# Substitutions in a minibinder against an anti-sigma factor antagonist

The target was a bacterial anti-sigma factor antagonist.

Target sequence: MEIASEKEKDWVVVSVTGRIDAVTAPEFEKALAEQVARGEKNFLLNFIGLDYISSAGLRSILATAQKLKPGGGKMIFSGLRGTVRDIFQISGFATMFKIFDTREDALK

Starting binder sequence: GKLTEEEYLENEIIVAFRANIYYLKKKGKKISKENIEKLKKMKKEDTSKRMREFLAKYIKSLKEQGLVQ

Predicted structure:
Amino acid sequence: MEIASEKEKDWVVVSVTGRIDAVTAPEFEKALAEQVARGEKNFLLNFIGLDYISSAGLRSILATAQKLKPGGGKMIFSGLRGTVRDIFQISGFATMFKIFDTREDALK
Amino acid sequence: GKLTEEEYLENEIIVAFRANIYYLKKKGKKISKENIEKLKKMKKEDTSKRMREFLAKYIKSLKEQGLVQ
Repeated sequence: MEIASEKEKDWVVVSVTGRIDAVTAPEFEKALAEQVARGEKNFLLNFIGLDYISSAGLRSILATAQKLKPGGGKMIFSGLRGTVRDIFQISGFATMFKIFDTREDALK
Repeated sequence: GKLTEEEYLENEIIVAFRANIYYLKKKGKKISKENIEKLKKMKKEDTSKRMREFLAKYIKSLKEQGLVQ
């Protein structure tokens, strides 16, 4: 799993490549928590390179989204494909979050 | 009786999964057999016994409620 974070406008863009599973979810959650600790409020999770997400990864998303809520922060997604897109649908996450086809569309 | 942070977050993910059943019924949608297999894989790979037990019951409930294609 590779994670890259970068700031674009008022958004921190967190790009994840590989898998978020039980082994890697703690690293993913820590990367998000570090951005929250820096005061970032608007998160775009760019999943174009993500091949799988476990229930632990979904839990990490919810944990971060809850931390953002008191400050009016937002969490949105781009590039959901294949199994990851299907997991968002079957978990109910697709109805909870704004999801965009591309990073460019998400940041307009 | 305090929930750990992990138990609290597991509760929230469970609520999200359960809310999706309501969504499927409201929209007249069903889960494909391929996506049931993805749920089974997610269950198998989860290290949390509580989450594995929940996902087993969730899959069973989807089938019993006629929500699988």

Nothing was measured; all structures and outcomes here were computed predictions.

Mutant 1. The substitution was M to I at position 42, in binder helix 2, where methionine lay against target S55 and I87. It seemed to hurt predicted binding badly, so the starting sequence remained the working design. No reliable complex emerged. Isoleucine is shorter and branches near the backbone, so it probably could not fit where flexible methionine did.

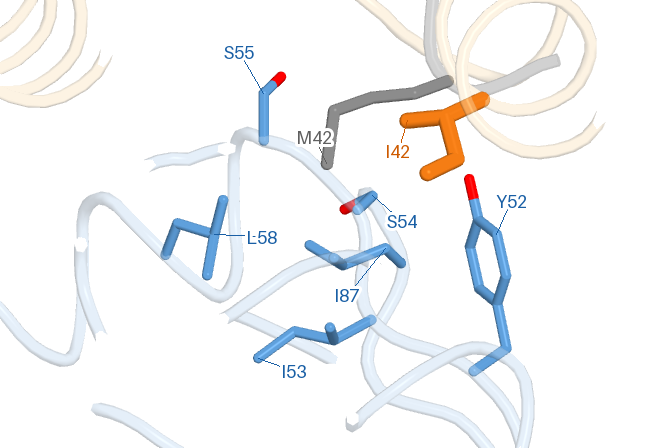
M to I at position 42 with target S55, L58 and I87; old side chains are gray, new ones orange and target residues blue. Here and below, any dashes link polar atoms that lie close in one sampled model; a bond that most other predictions lack is treated as absent in the text.

Mutant 2. This combined F to G at position 17, N to F at 20, N to I at 35 and R to E at 50. In helix 1, F17 had touched target S91, and N20 had hydrogen-bonded to the target backbone at Q89 and I90. N35 had met target D86 and I90; R50 had no steady partner. Modelled with the target, the mutant appeared a far weaker binder and was dropped. Its placement was uncertain, perhaps from losing the aromatic ring or the hydrogen bonds.

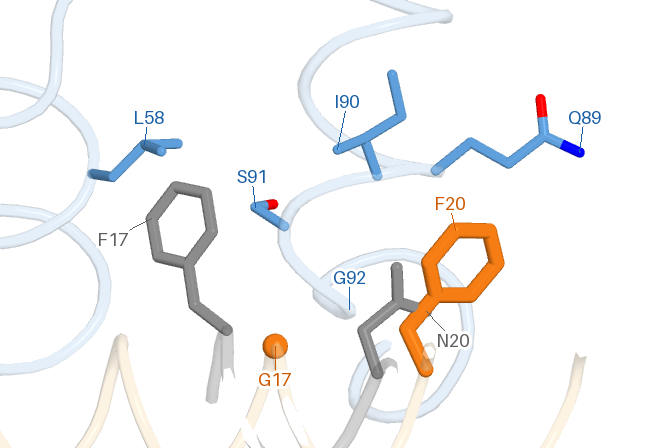
N to F at position 20 and F to G at 17, with target Q89 through G92.

Mutant 3. E to I at position 12 replaced a helix 1 glutamate hydrogen-bonded to target Q66. According to the model, binding likely changed little, and E12 stayed. Isoleucine leaned on target L62, while binder A16 lost target F93 and binder E45 settled against target Y52. These changes may have cancelled out.

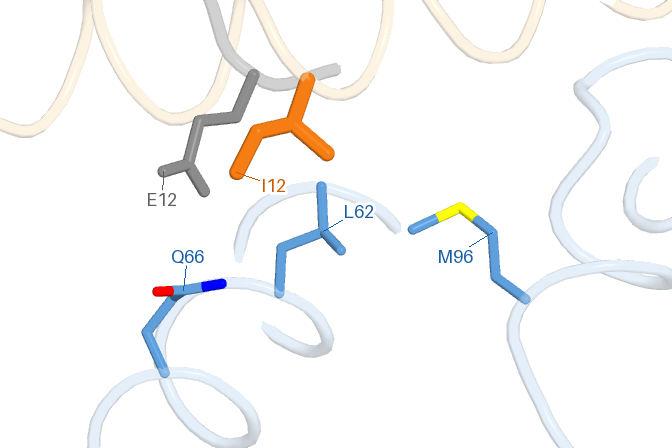
E to I at position 12, with target L62, Q66 and M96.

Mutant 4. The substitutions were E to D at position 6, L to S at 9, E to D at 12 and K to R at 38. E6 had grazed target R59, L9 had covered target R59 and A63, E12 had bonded to target Q66, and K38 had formed a salt bridge with target D86. The mutant was predicted to match the working design and was not kept. D12 and R38 preserved those polar links, and R38 added a hydrogen bond to target T83, possibly offsetting the smaller reach of S9.

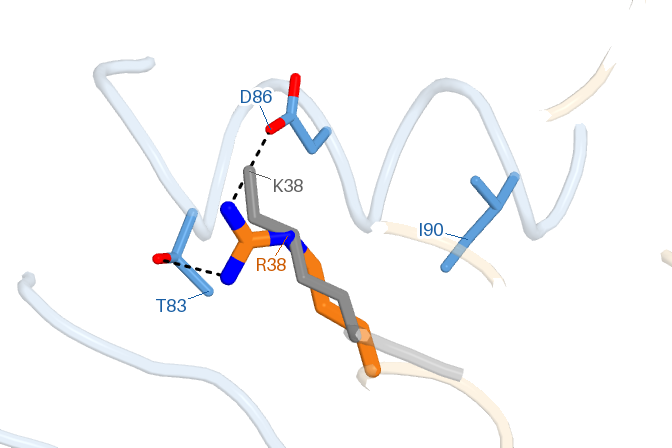
K to R at position 38, with target T83, D86 and I90.

Mutant 5. This joined N to H at position 20, N to D at 35 and M to L at 51. N20 had bonded to the target backbone, N35 had rested on target D86 and I90, and M51 had brushed target S55. The expected effect on affinity was strongly detrimental, and nothing was kept. H20 still bonded to target Q89 but not I90. D35 put a negative charge beside target D86, a plausible source of repulsion.

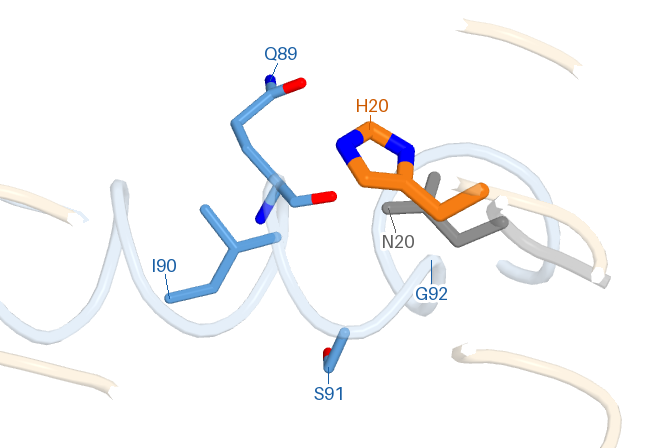
N to H at position 20, with target Q89 through G92.

Mutant 6. Helix 1 received E to Y at position 6, E to A at 10, I to M at 13 and A to V at 16. Both glutamates had skimmed target R59, I13 had met target L58 and L62, and A16 had met target F93. Predicted binding seemed unchanged, and the working design stood. Y6 lay on target R59, while M13 and V16 both reached target L62 and F93. However, binder F17 lost its backbone hydrogen bond with target S91, so the extra bulk may have shifted the helix.

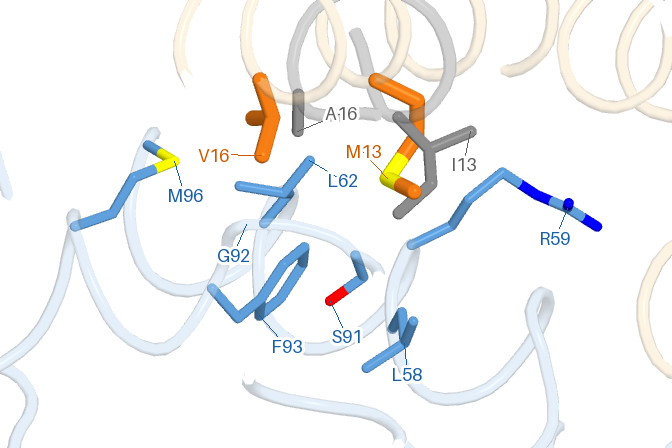
I to M at position 13 and A to V at 16, with target L58, L62, F93 and M96.

Mutant 7. K to S at position 41 removed a helix 2 positive charge near target R19. In the modelled complex, the mutant seemed no different as a binder, and K41 stayed. Serine only grazed target Y52. Any repulsion had probably been mild, since long charged side chains can turn toward water.

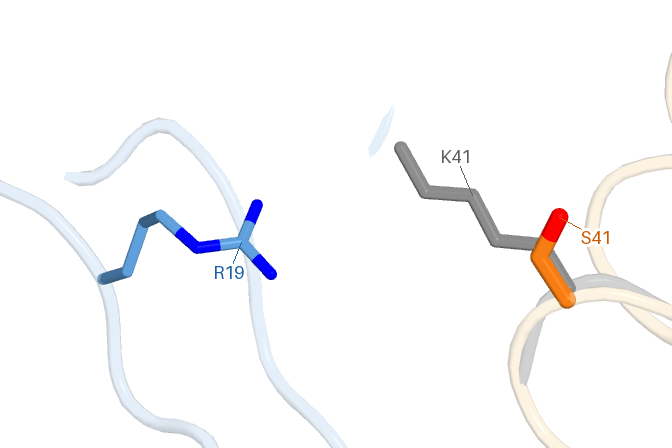
K to S at position 41, with target R19.

Mutant 8. F to D at position 17 altered the residue that lay against target S91 and shared a backbone hydrogen bond with it. The model indicated greatly diminished binding, so F17 stayed. No convincing arrangement was found. Aspartate has the same backbone groups, so the likely cause was exchanging a large nonpolar ring for a charge that is costly to bury.

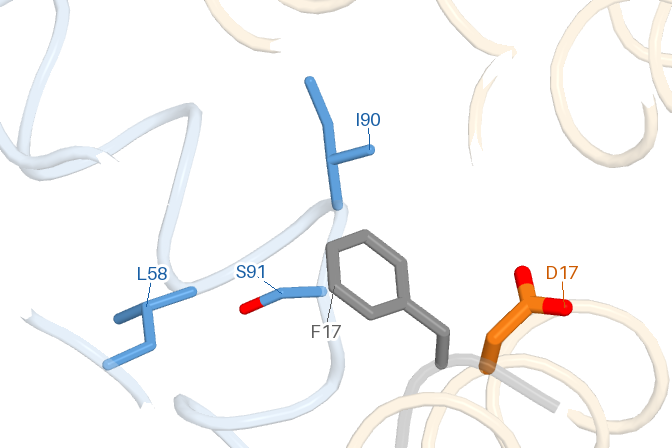
F to D at position 17, with target L58, I90 and S91.

Mutant 9. This combined L to V at position 9, M to I at 42 and Y to E at 58. L9 had touched target R59 and A63, M42 had touched target S55 and I87, and Y58 in helix 3 had brushed target I90. The mutant was predicted to perform far below the working design and was discarded. It could not be placed reliably. I42 had done similar harm alone, so little could be learned about its companions.

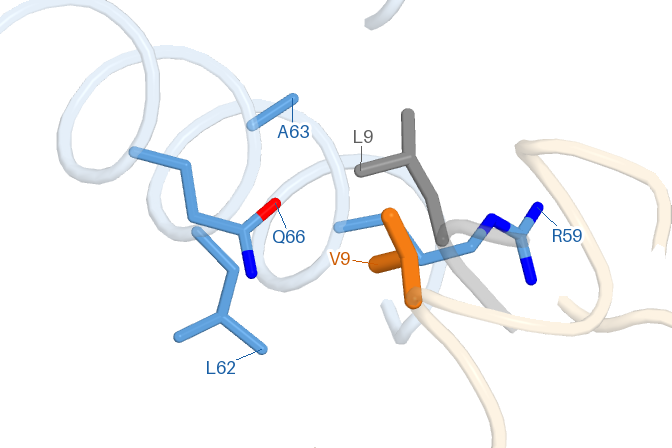
L to V at position 9, with target R59, L62 and A63.

Mutant 10. The substitutions were Y to Q at position 8, N to H at 20 and D to E at 46. Y8 had skimmed target Q66, N20 had bonded to target Q89 and I90, and loop residue D46 had bonded to target S55. The expected effect on affinity was beneficial, and this became the working design. Q8 had no steady partner, and H20 kept the bond to target Q89. E46 kept target S55 and added a salt bridge to target R59. Glutamate's extra reach was a plausible explanation, though never tested alone.

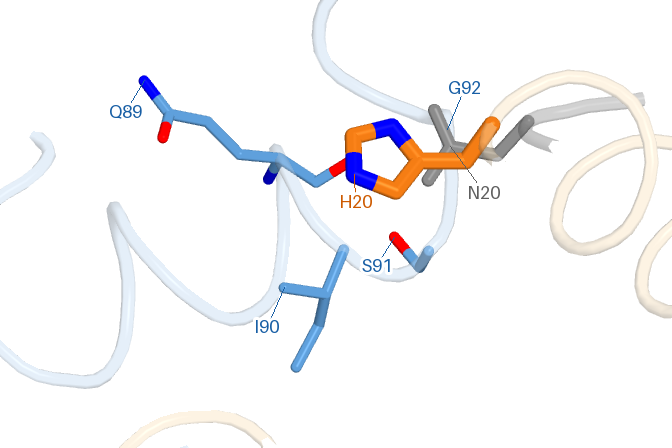
N to H at position 20, with target Q89 through G92.

Mutant 11. This carried F to G at position 17, H to L at 20, I to E at 21 and N to D at 35. F17, H20 and N35 had all touched target I90; I21 had no lasting contact. Predicted binding seemed to suffer severely, and the mutant was dropped. No dependable complex formed. Removing F17 and placing an acid near target D86 were both suspects, given earlier mutants.

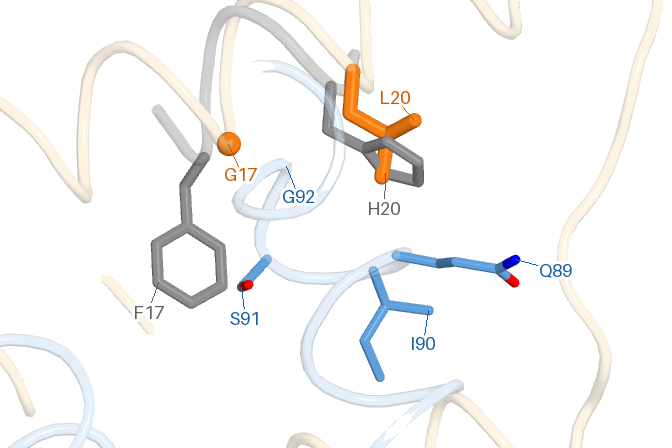
H to L at position 20 and F to G at 17, with target Q89 through G92.

Mutant 12. The substitutions were E to D at position 10, E to L at 12, M to L at 51 and E to K at 53. E10 and M51 had grazed target R59, E12 had bonded to target Q66, and E53 had no steady partner. Modelled with the target, this appeared a stronger binder and became the working design. D10 formed a salt bridge with target R59 and L12 lay against target Q66, while L51 and K53 made little or no contact. Binder I13 lost target L58, and binder E45 lost its bridge to target R19. The new charge pairing may have outweighed these losses. With H20 and L51 both accepted, D35 became the likeliest culprit in mutant 5.

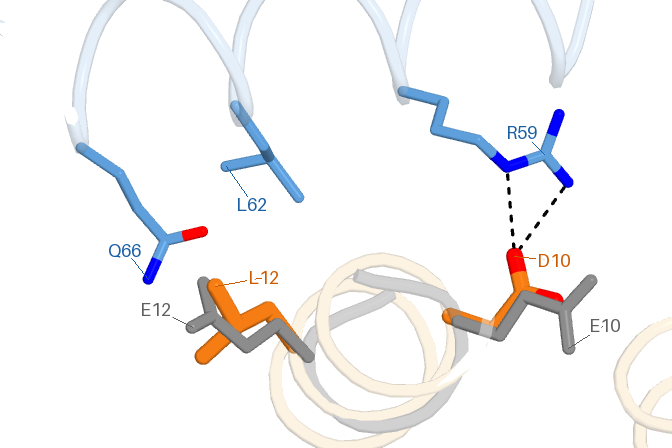
E to L at position 12 and E to D at 10, with target R59, L62 and Q66.

Mutant 13. This combined L to F at position 12, F to A at 17 and I to P at 31. L12 had touched target Q66, F17 had touched target I90 and S91, and loop residue I31 had also met I90. By the model's account, binding likely fell sharply, and nothing was kept. The binder's position was unresolved. Losing F17 was again suspect, though proline could also have distorted the loop.

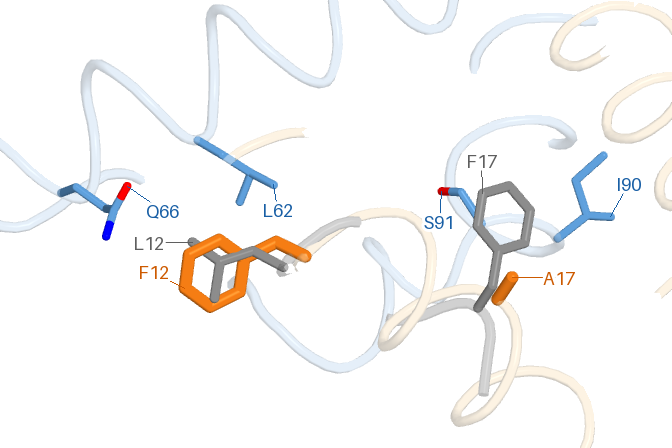
L to F at position 12 and F to A at 17, laid onto the earlier design's pose, with target L62, Q66, I90 and S91.

Mutant 14. The substitutions were L to E at position 9, L to H at 12, H to V at 20 and I to L at 31. L9 had covered target R59, L62 and A63; the others had engaged target Q66, Q89 and I90, respectively. Predicted performance fell far short of the working design, which stood. H12 bonded to target Q66, but E9 retained only target A63, V20 and L31 made glancing contacts, and F17 lost its backbone bond. Valine's side chain cannot hydrogen-bond, and the interface probably loosened in several places.

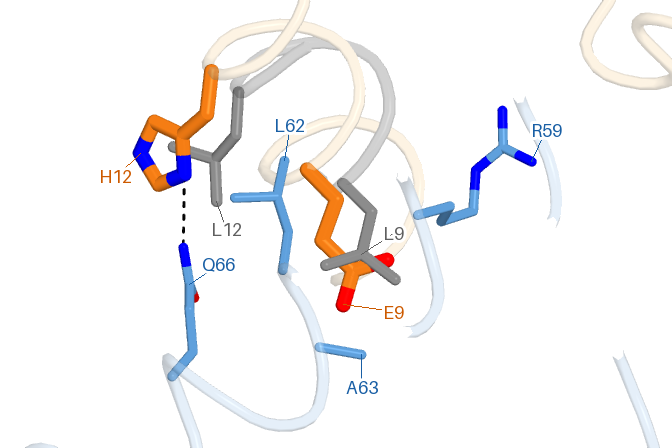
L to E at position 9 and L to H at 12, with target R59, L62, A63 and Q66.

Mutant 15. This joined E to R at position 5, I to M at 31 and L to A at 39. E5 had brushed target A63, while I31 and L39 had pressed against target I90. The expected effect on affinity was detrimental, and the mutant was set aside. R5 bonded to target Q66, which L12 no longer touched. M31 kept target I90, but A39 scarcely reached it. Thinner nonpolar cover there may have outweighed gains elsewhere.

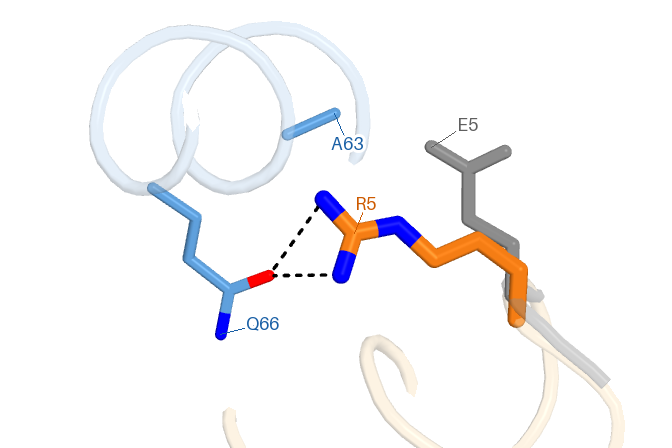
E to R at position 5, with target A63 and Q66.

Mutant 16. This carried I to S at position 13, E to T at 46 and L to W at 51. I13 had lain on target R59 and L62; E46 had bonded to target S55 and R59, which L51 grazed. The set seemed very harmful to predicted binding and was dropped. No credible complex emerged. Lost nonpolar contact, a lost salt bridge or crowding by tryptophan could each have contributed.

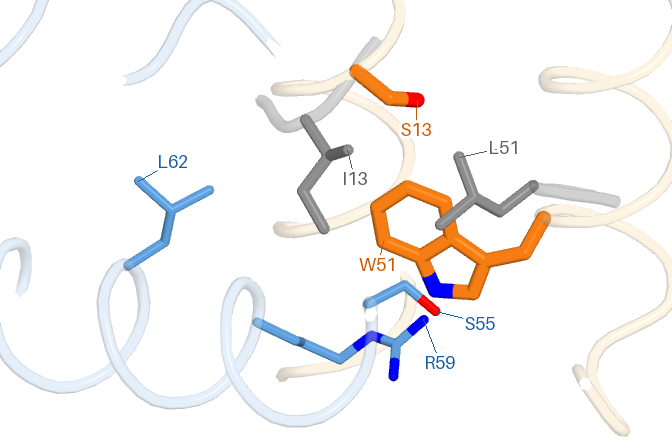
I to S at position 13 and L to W at 51, laid onto the earlier design's pose, with target S55, R59 and L62.

Mutant 17. The substitutions were E to I at position 6, D to S at 10, L to D at 39 and E to K at 46. E6 had skimmed target R59, D10 and E46 had paired with it, and L39 had touched target I90. When modelled, the mutant appeared a far weaker binder and was discarded. Its placement was unreliable. K46 probably repelled target R59, and D39 would have brought charge to a nonpolar contact.

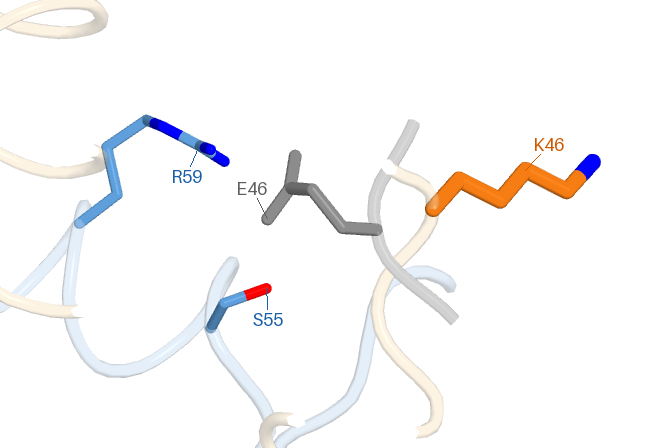
E to K at position 46, laid onto the earlier design's pose, with target S55 and R59.

Mutant 18. I to E at position 21 changed a helix 1 residue with no steady target contact. The model suggested enhanced binding, and this became the working design. E21 had no steady partner either, although binder I13 now reached target F93. The contacts did not clearly explain the gain.

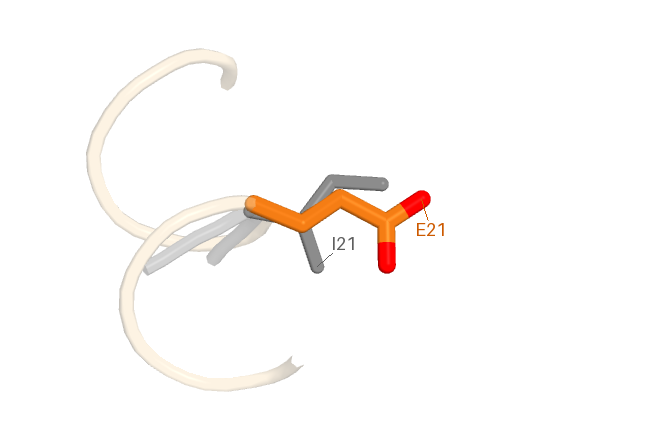
I to E at position 21, with no target residue close enough to draw.

Mutant 18 was the best design overall, predicted to bind far better than the start, with a confidently modelled interface. It carried Q8, D10, L12, H20, E21, E46, L51 and K53.

Final binder sequence: GKLTEEEQLDNLIIVAFRAHEYYLKKKGKKISKENIEKLKKMKKEETSKRLRKFLAKYIKSLKEQGLVQ

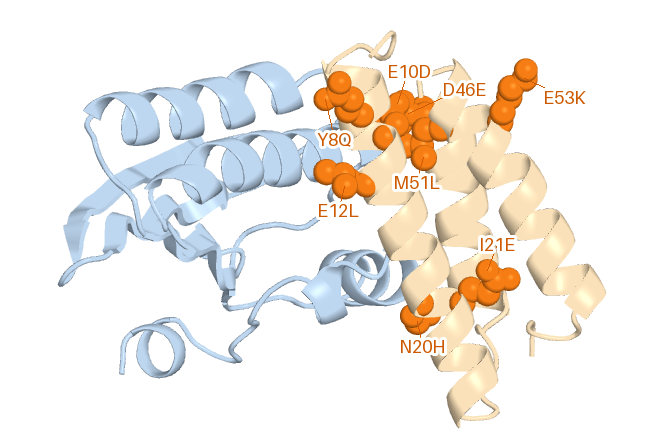
The whole final complex, with the target pale blue, the binder pale orange and side chains that differ from the start as orange spheres.

The predictions favored nonpolar cover around target I90 and S91 from binder F17, I31 and L39, with flexible M42 against target S55 and I87. Positions 17 and 42 had the clearest support, because single substitutions there were very damaging. Binder L9 and I13 supplied further nonpolar contact around target L62, although extra bulk at 13 and 16 brought no evident gain.

Among polar residues, the predictions favored acids at binder positions 10 and 46 facing target R59, a hydrogen-bond donor at 20 for the backbone of target Q89, and a neutral residue at 35 with a positive one at 38 beside target D86. These preferences were inferred from combined substitutions, whereas E21 helped alone; positions 12 and 41 tolerated change. The predictions argued against shrinking or charging F17 and against isoleucine at 42, and less directly against an acid at 35, a small or charged residue at 39, and a positive charge at 46.